Fitting a nanobody to N-alpha-acetyltransferase 20

This site on N-alpha-acetyltransferase 20 posed a mixed chemical problem: arginines and lysines were interspersed with histidines, small nonpolar side chains and exposed backbone. A binder had to cover the greasy parts without stranding polar groups away from water. All structures and binding effects described here were predicted by computation, and none was measured.

Target sequence: MTTIRPFDVFDLFRFNNTNLDPLTETYGFTFYLQYLINHGEYFQVCEHPNGEIMGYVMGKAEGENEYWHGHVTAVTVAPTYRRLHLAARMMHALEEISELKKCYFVDLFVRVSNAVAINMYKSLGYVVYRRIIDYYSGENDEDAYDMRKALSRDPEKKSMISVKQPVTCDEIDLKD

Starting nanobody (VHH): EVQLVESGGGLVQAGGSLRLSCVASGIDIDDYLLAWYRQPPGNERDWVATITDWGLRYADSVKGRFTVSRDNAKNTLYLQMNSLEPEDTATYYCWDYEDDIWGQGTLVTVSS

A model of the two together, with the target as the first chain:
Amino acid sequence: MTTIRPFDVFDLFRFNNTNLDPLTETYGFTFYLQYLINHGEYFQVCEHPNGEIMGYVMGKAEGENEYWHGHVTAVTVAPTYRRLHLAARMMHALEEISELKKCYFVDLFVRVSNAVAINMYKSLGYVVYRRIIDYYSGENDEDAYDMRKALSRDPEKKSMISVKQPVTCDEIDLKD
Amino acid sequence: EVQLVESGGGLVQAGGSLRLSCVASGIDIDDYLLAWYRQPPGNERDWVATITDWGLRYADSVKGRFTVSRDNAKNTLYLQMNSLEPEDTATYYCWDYEDDIWGQGTLVTVSS
């Protein structure tokens, strides 16, 4: 039976199989530690009955007033475990944590080129809220979609009303 | 090899009902995230409905009229469409997120 549980510091020594996908963003050790210390309730792992780590989700609650929301920082499934709808389960876990924290919505950023992830988020109830110019740096910069899903505290779904004009990273820092 | 085959589309008058089927092979639908999408003529694919172990989700445009369900014994995903409107005219697809595989689609035409 697959289990979703809080990430434990010792999982840092045995979760490398989840980061083998070239499409998965990977981070330095300090970044994961910061999330454990500051946002530990959002840091969940999906564990196989044999003890193997099958995937993880990282996130946080942030914002003020009506912008209080959950943010999905990363969701990752090990290649050998992809056929068990684990990404959807971990997204659901993060959404439940965000409901308990009285958030208005959950958001995430995704590369505009990542059609598979975008379709998955849409199937879970997310919409494209705005486009962020050159959010992802690399050999060639790439835009992000800021995708949102309203939670029960936003019954009129005001947080999901899209912004048509693309924005820059500087512009999003003023409100979020 | 994973395959998804949609069926049950056709011409129906406004206010009518249709039941679409998506038969899966090569996977067990109980273990997979499956969703219904539709593509209206000349437009992009839009999400319609998703079934998960923790609930059913519907696009606002179909909520209350469409019902998604599954029969694990037949390895089949269903979409019951009631109170059909001309705006529901589209090719309907089922989608397997895990393998990024779409069926070939089944056309639904709703006449006024």
């Amino acid at each position: 039976m697959t289990t979703i549980r809080p990430f434990d510091v010792f999982d840092l020594f045995r979760f490398n199989n989840t980061n083998l996908d070239p499409l998965t963003e990977t981070y330095g050790f300090t970044f994961y530690l910061q999330y454990l210390i500051n946002h530990g309730e959002y840091f969940q792992v999906c564990e196989h009955p044999n003890g193997e780590i099958m995937g993880y989700v990282m996130g946080k609650a942030e914002g003020e007033n009506e912008y209080w929301h959950g943010h999905v920082t990363a969701v990752t499934v090990a290649p050998t475990y992809r056929r068990l709808h684990l990404a959807a389960r971990m997204m659901h876990a993060l959404e439940e944590i965000s409901e308990l924290k009285k958030c208005y919505f959950v958001d995430l950023f995704v590369r505009v080129s990542n059609a598979v992830a975008i379709n998955m988020y849409k199937s879970l109830g997310y919409v494209v809220y705005r486009r962020i110019i050159d959010y992802y740096s690399g050999e060639n910069d790439e835009d992000a979609y800021d995708m949102r899903k309203a939670l029960s505290r936003d019954p009129e779904k005001k947080s999901m009303i899209s912004v048509k004009q693309p924005v820059t990273c500087d512009e999003i820092d003023l409100k979020d | 090899e994973v395959q998804l085959v949609e069926s049950g589309g056709g011409l129906v008058q406004a206010g009518g009902s249709l039941r679409l089927s998506c038969v899966a092979s090569g996977i067990d639908i109980d273990d997979y995230l499956l969703a219904w999408y539709r593509q209206p003529p000349g437009n992009e694919r839009d999400w319609v409905a998703t079934i998960t172990d923790w609930g059913l989700r519907y696009a606002d445009s179909v909520k209350g009229r469409f019902t998604v369900s599954r029969d694990n014994a037949k390895n089949t995903l269903y979409l019951q469409m009631n109170s059909l409107e001309p705006e529901d005219t589209a090719t309907y697809y089922c989608w397997d997120y895990e393998d990024d595989i779409w069926g070939q689609g089944t056309l639904v035409t709703v006449s006024s």

Numbering runs sequentially along each chain, without an antibody scheme. Each mutant was built on and compared with the reference, meaning the best design so far. All substitutions were in the binder.

Mutant 1. Leu33→Asn changed a CDR1 residue that only grazed target His85, Ala88, Met120 and Ser123. Computed binding went down, and the starting design remained the reference. No reliable binding pose emerged. Leucine may have filled a largely nonpolar space where an amide was poorly accommodated, or supported the loop itself.

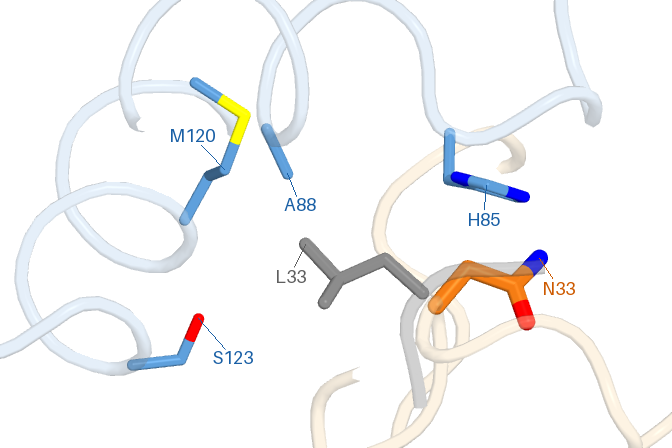
Leu33→Asn near target His85, Ala88, Met120 and Ser123, with the old side chain gray, the new one orange and target residues blue. Only one of the repeated predictions is pictured each time, with dashes for its possible hydrogen bonds; the text counts only contacts that most of the models share.

Mutant 2. Tyr97→Lys + Asp99→Ala altered CDR3, where the tyrosine lay against target Ala87, Val116 and Met120 and the aspartate formed a salt bridge with target Arg83. The pair was predicted to be severely damaging and was dropped. The complex could not be modelled with confidence. Putting a charge on a nonpolar patch and deleting an ion pair were both plausible costs, but could not be separated.

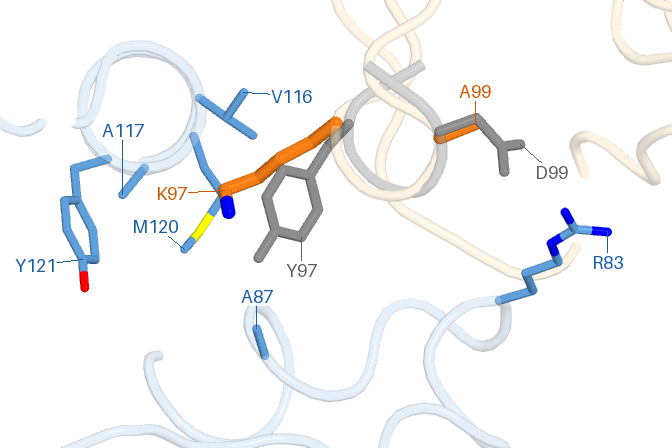
Tyr97→Lys + Asp99→Ala, laid onto the earlier design's pose, with target Arg83, Ala87, Val116 and Met120.

Mutant 3. Arg57→Ser + Glu98→Asp involved two loops. In CDR2, Arg57 had packed against target Leu124 and hydrogen-bonded to its backbone, while sitting near the like charge of target Lys149. In CDR3, Glu98 had touched target Arg83 and bonded to the His85 backbone. Computed binding went up, making this the reference. Ser57 merely brushed target Ser123, while Asp98 kept the glutamate's contacts and added target Arg82. Binder Tyr37 gained a hydrogen bond to Ser123, and binder Thr50 packed against it. Relief of charge repulsion may have helped, though this pair alone could not assign credit.

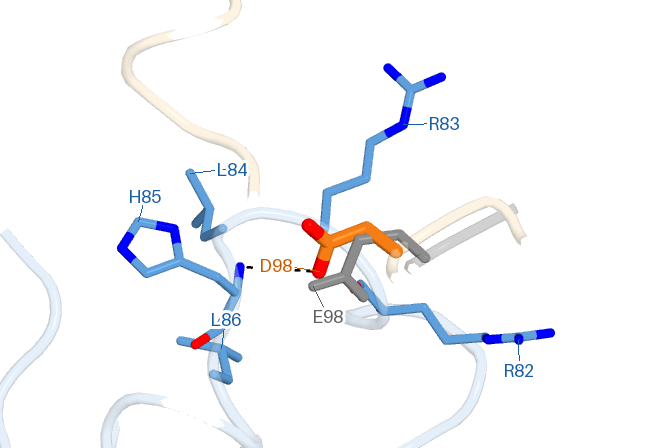
Glu98→Asp beside target Arg82, Arg83 and His85.

Mutant 4. Asp98→Glu restored the longer acid where aspartate touched target Arg82 and Arg83 and bonded to the His85 backbone. The substitution was predicted to be tolerated with no clear change, so Asp98 stayed. Glutamate bonded to the backbones of both Arg83 and His85, and binder Asp53 gained a salt bridge to target Arg89, while Tyr37 lost its Ser123 bond. Since either acid served, the previous gain probably came from replacing Arg57.

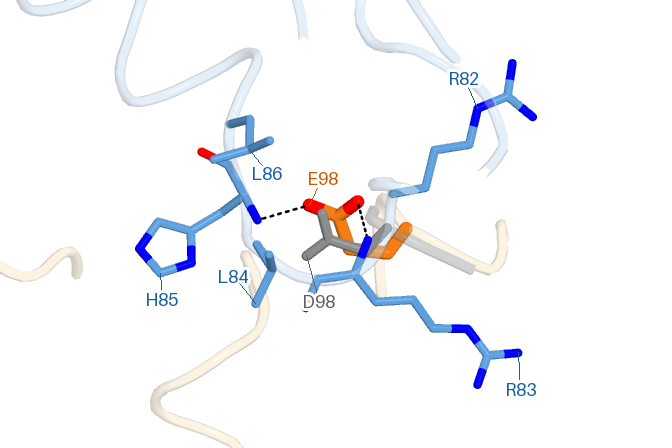
Asp98→Glu alongside target Arg82, Arg83 and His85.

Mutant 5. Trp54→Tyr changed a CDR2 ring that covered target His85, Ala88, Arg89 and His92 and hydrogen-bonded to His92. The modelled interface deteriorated, and tryptophan was kept. Tyrosine retained only packing against His92. The backbones of binder residues 32 and 33 gained bonds to His85, but Asp98 lost its own. The smaller ring apparently could not reproduce the indole's combination of coverage and hydrogen bonding.

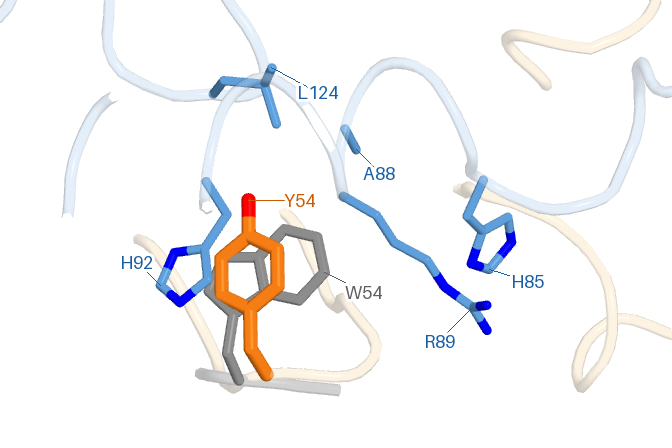
Trp54→Tyr facing target His85, Ala88, Arg89 and His92.

Mutant 6. Asp100→Ile placed a hydrophobic side chain where a CDR3 aspartate rested against target Val116. It was expected to reduce affinity and was not retained. Isoleucine still touched Val116, and the small contact shifts elsewhere offered no clear explanation. The aspartate may have mattered for loop shape or overall charge.

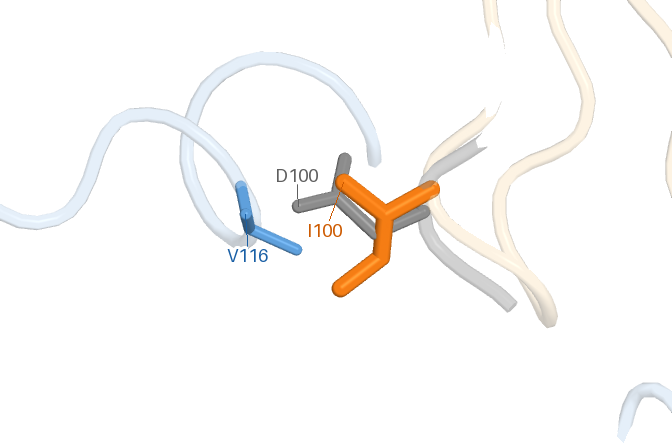
Asp100→Ile next to target Val116.

Mutant 7. Tyr97→His shrank the ring lying on target Ala87, Val116 and Met120. Computed binding was essentially unchanged, and the reference stood. Histidine kept only the Met120 contact, suggesting that full coverage of this patch was dispensable. Binder Tyr37 again lost its bond to target Ser123, which therefore seemed to matter little.

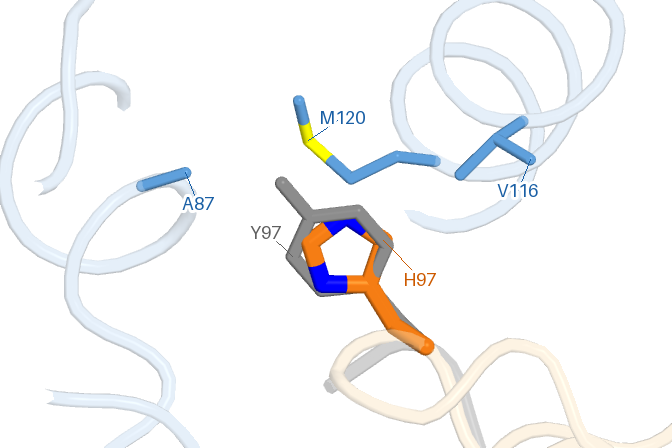
Tyr97→His over target Ala87, Val116 and Met120.

Mutant 8. Gly26→Phe + Trp54→Arg combined a CDR1 position that scarcely reached target Arg83 with the ring spanning target His85, Ala88, Arg89 and His92. Computed binding fell steeply, and neither substitution was kept. No dependable pose was found. Arginine could have been repelled by Arg89, and losing glycine could have strained CDR1, but their shares were unknown.

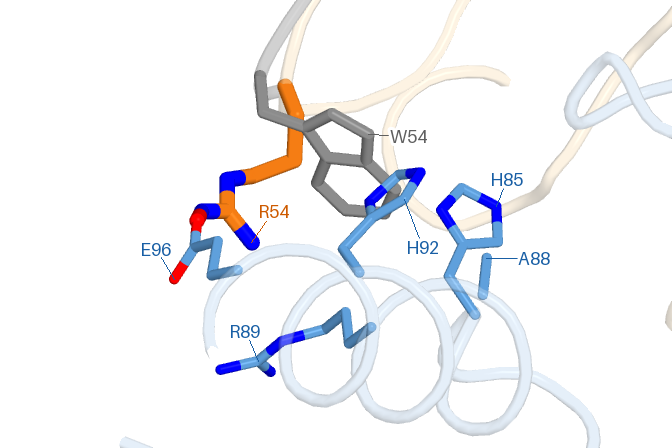
Trp54→Arg near target His85, Ala88, Arg89 and His92.

Mutant 9. Asp98→Trp put a large aromatic in place of the acid that touched target Arg82 and Arg83 and bonded to the His85 backbone. This was predicted to destabilize the complex, so aspartate remained. Tryptophan packed against target Arg82 and Leu84 but lost the Arg83 contact and the backbone bond. Extra bulk seemed a poor substitute for a carboxylate on this positively charged loop.

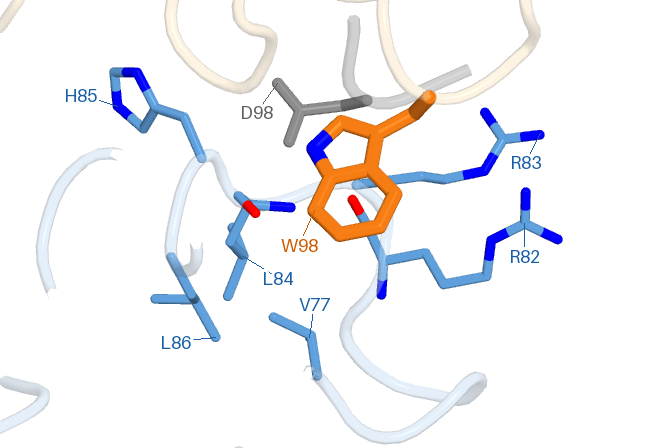
Asp98→Trp against target Arg82, Arg83, Leu84 and His85.

Mutant 10. Ser57→His revisited the CDR2 position that made only glancing contact with target Ser123. The substitution was predicted to be advantageous and entered the reference. Histidine had no persistent target contact, and binder Trp54 stopped touching target His85, so the contacts did not explain the gain. Being mostly neutral, histidine would at least have avoided restoring the original arginine's repulsion.

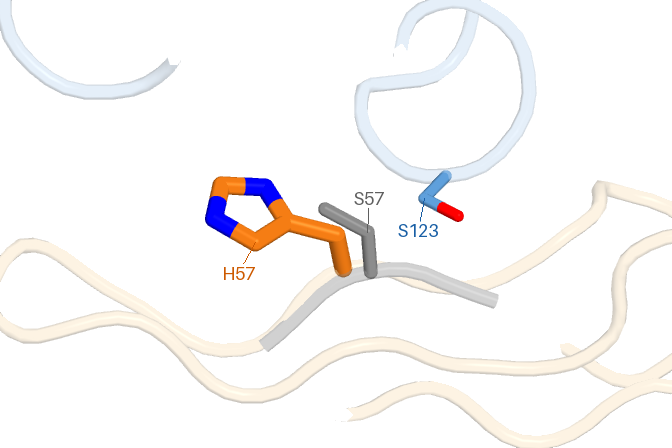
Ser57→His near target Ser123.

Mutant 11. Tyr32→Asp replaced a CDR1 ring that both packed against and hydrogen-bonded to target Arg83. The modelled interface improved, and this became the reference. Asp32 formed no salt bridge and only skimmed target His85. However, binder Tyr97 and Asp98 now packed against His85, and Asp98 hydrogen-bonded to it. Removing the ring may have let CDR3 settle differently, and added negative charge may have suited the basic surroundings.

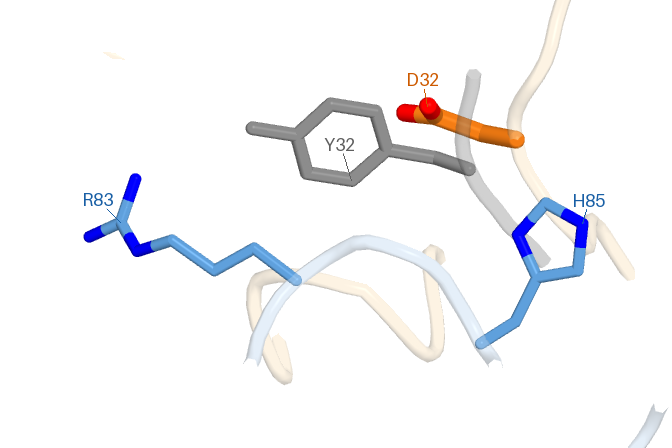
Tyr32→Asp beside target Arg83 and His85.

Mutant 12. Asp31→Gln + Thr50→Val removed a CDR1 charge and a CDR2 hydroxyl. Asp31 had bonded through its backbone to target His85, while Thr50 had packed against target Ser123 and bonded to its backbone. The pair was expected to reduce affinity sharply and was discarded. Gln31 kept its backbone bond, but Val50 lost the hydrogen bond and hardly reached Ser123. Binder Tyr97's packing and Asp98's bond to His85 also disappeared, although Asp32 gained a salt bridge to target Arg83. Because valine resembles threonine in shape, the missing hydroxyl was a reasonable suspect, but so was the lost charge.

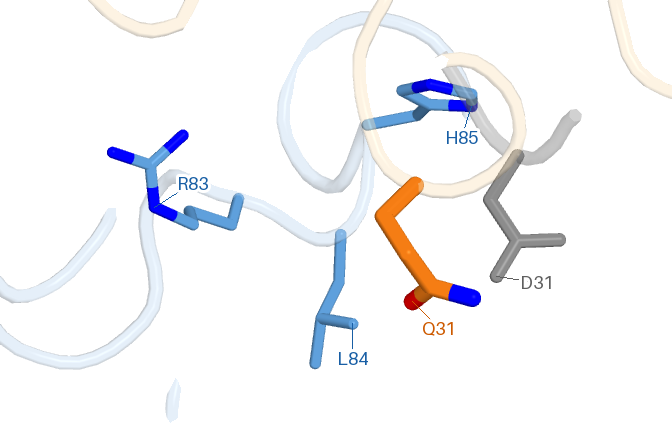
Asp31→Gln near target Arg83, Leu84 and His85.

Mutant 13. Trp54→Phe changed the indole that packed against target Ala88, Arg89 and His92 and bonded to His92. Computed binding declined, leaving the reference in place. Phenylalanine touched all three residues but could not form the hydrogen bond. Tyrosine had lost that bond too, which suggested a role for the indole NH, possibly along with the larger ring area.

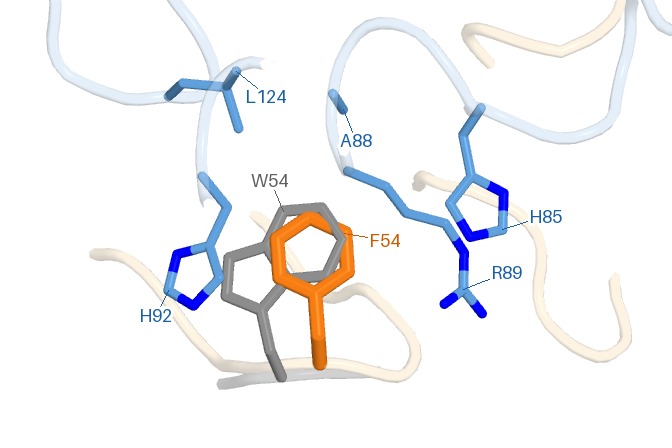
Trp54→Phe facing target Ala88, Arg89 and His92.

Mutant 14. Asp99→Glu lengthened the CDR3 acid paired with target Arg83. The predicted effect was about neutral, and Asp99 was retained. The salt bridge survived, and binder Asp53 picked up a hydrogen bond to target His85. A flexible arginine could presumably meet a carboxylate at either length.

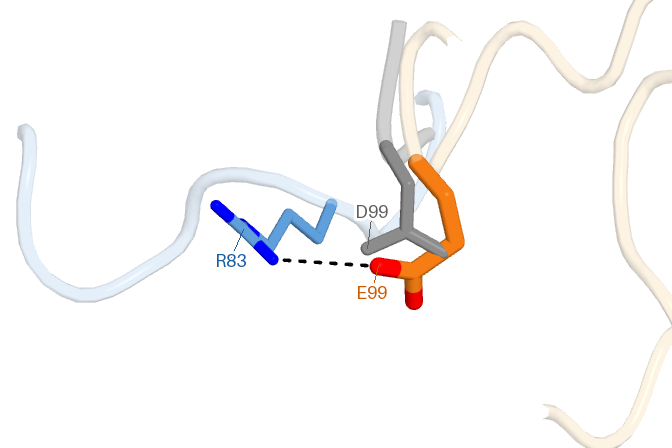
Asp99→Glu with target Arg83.

Mutant 15. Asp53→Asn + Tyr97→Trp neutralized the CDR2 partner of target Arg89 and enlarged the ring on target His85, Val116 and Met120. Together they were predicted to destabilize the complex substantially, and the reference held. Asn53 lost the salt bridge and only brushed His85. Trp97 kept the tyrosine's contacts and added target Ala87, while binder Asp98 lost its bond to His85. The broken ion pair was a likely cost, though crowding by tryptophan could not be excluded.

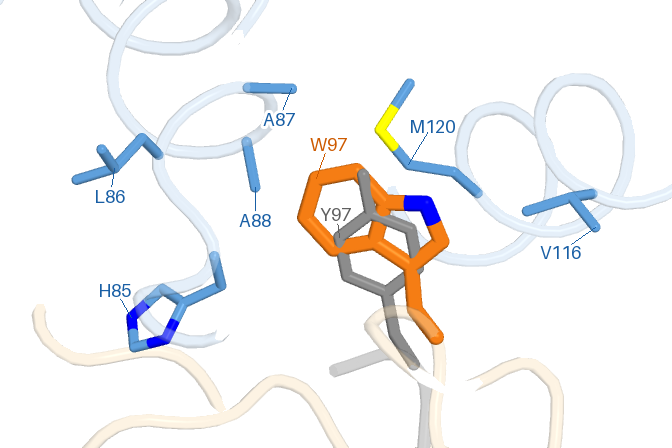
Tyr97→Trp over target His85, Ala87, Val116 and Met120.

Mutant 16. Asp53→Glu + Tyr97→Arg altered the same salt bridge to target Arg89 and the same ring on target His85, Val116 and Met120. The modelled interface deteriorated markedly, and both were set aside. There was no trustworthy pose to inspect. As in mutant 2, a cation at position 97 would have faced nonpolar residues near a basic loop, although the longer acid at 53 might also have fitted poorly.

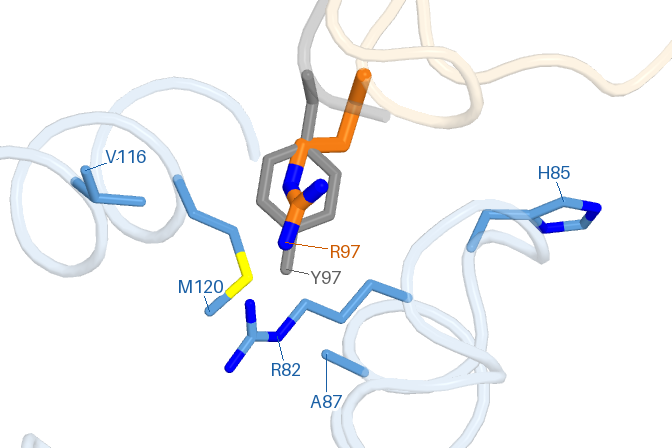
Tyr97→Arg near target Arg82, His85, Val116 and Met120.

Mutant 17. Asp53→Leu + Asp98→His removed two acids, one paired with target Arg89, the other touching target Arg83 and His85 and bonding to the latter. Computed binding went down a long way, and the reference was unchanged. Leu53 packed against His85 with no salt bridge, and His98 touched target Arg82 and Arg83 with no hydrogen bond. Binder Leu33 and Tyr97 lost contact with His85. Poorer charge complementarity probably contributed, though neither substitution was tested alone.

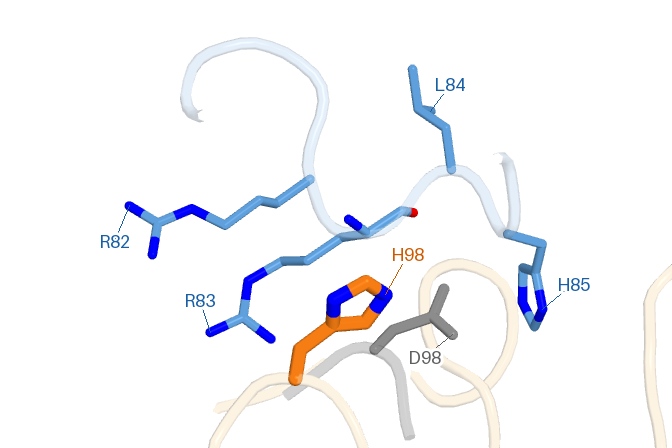
Asp98→His alongside target Arg82, Arg83 and His85.

The best design was mutant 11, carrying Tyr32→Asp + Arg57→His + Glu98→Asp relative to the start. Its computed binding was far better than the starting nanobody's, and its interface was modelled with confidence.

Final sequence: EVQLVESGGGLVQAGGSLRLSCVASGIDIDDDLLAWYRQPPGNERDWVATITDWGLHYADSVKGRFTVSRDNAKNTLYLQMNSLEPEDTATYYCWDYDDDIWGQGTLVTVSS

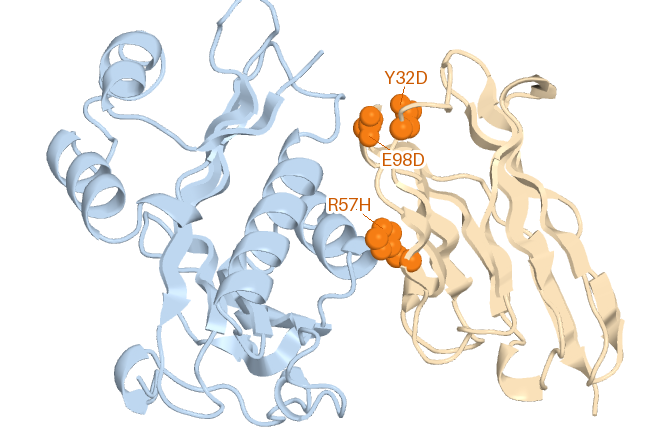
The final complex, with the target pale blue, the binder pale orange and side chains that differ from the start as orange spheres.

Overall, the predictions favored acids facing the target's basic residues. Binder positions 98 and 99 took either aspartate or glutamate beside the target's Arg83 and His85, while Asp53 paired with target Arg89. Every replacement of Asp53 fared badly, but always alongside another substitution. Aspartate was also preferred to tyrosine at binder position 32 and to isoleucine at 100, and histidine did best at 57 without a steady contact.

The clearest aromatic preference was for binder Trp54 against target Ala88, Arg89 and His92. Tyrosine or histidine served at 97 over target Met120, and leucine was favored over asparagine at 33. Binder Thr50 bonded to the target's Ser123 backbone and looked worth preserving. Binder Tyr37, Trp47, Asp60 and Trp95 completed the interface along target Asn119 to Gly125 and at Lys157, but were never varied.

The predictions argued against smaller rings at 54 and against trading the acids at 98 or 100 for hydrophobic bulk. On the less direct evidence of paired substitutions, they also discouraged positive charges at 54, 57 and 97.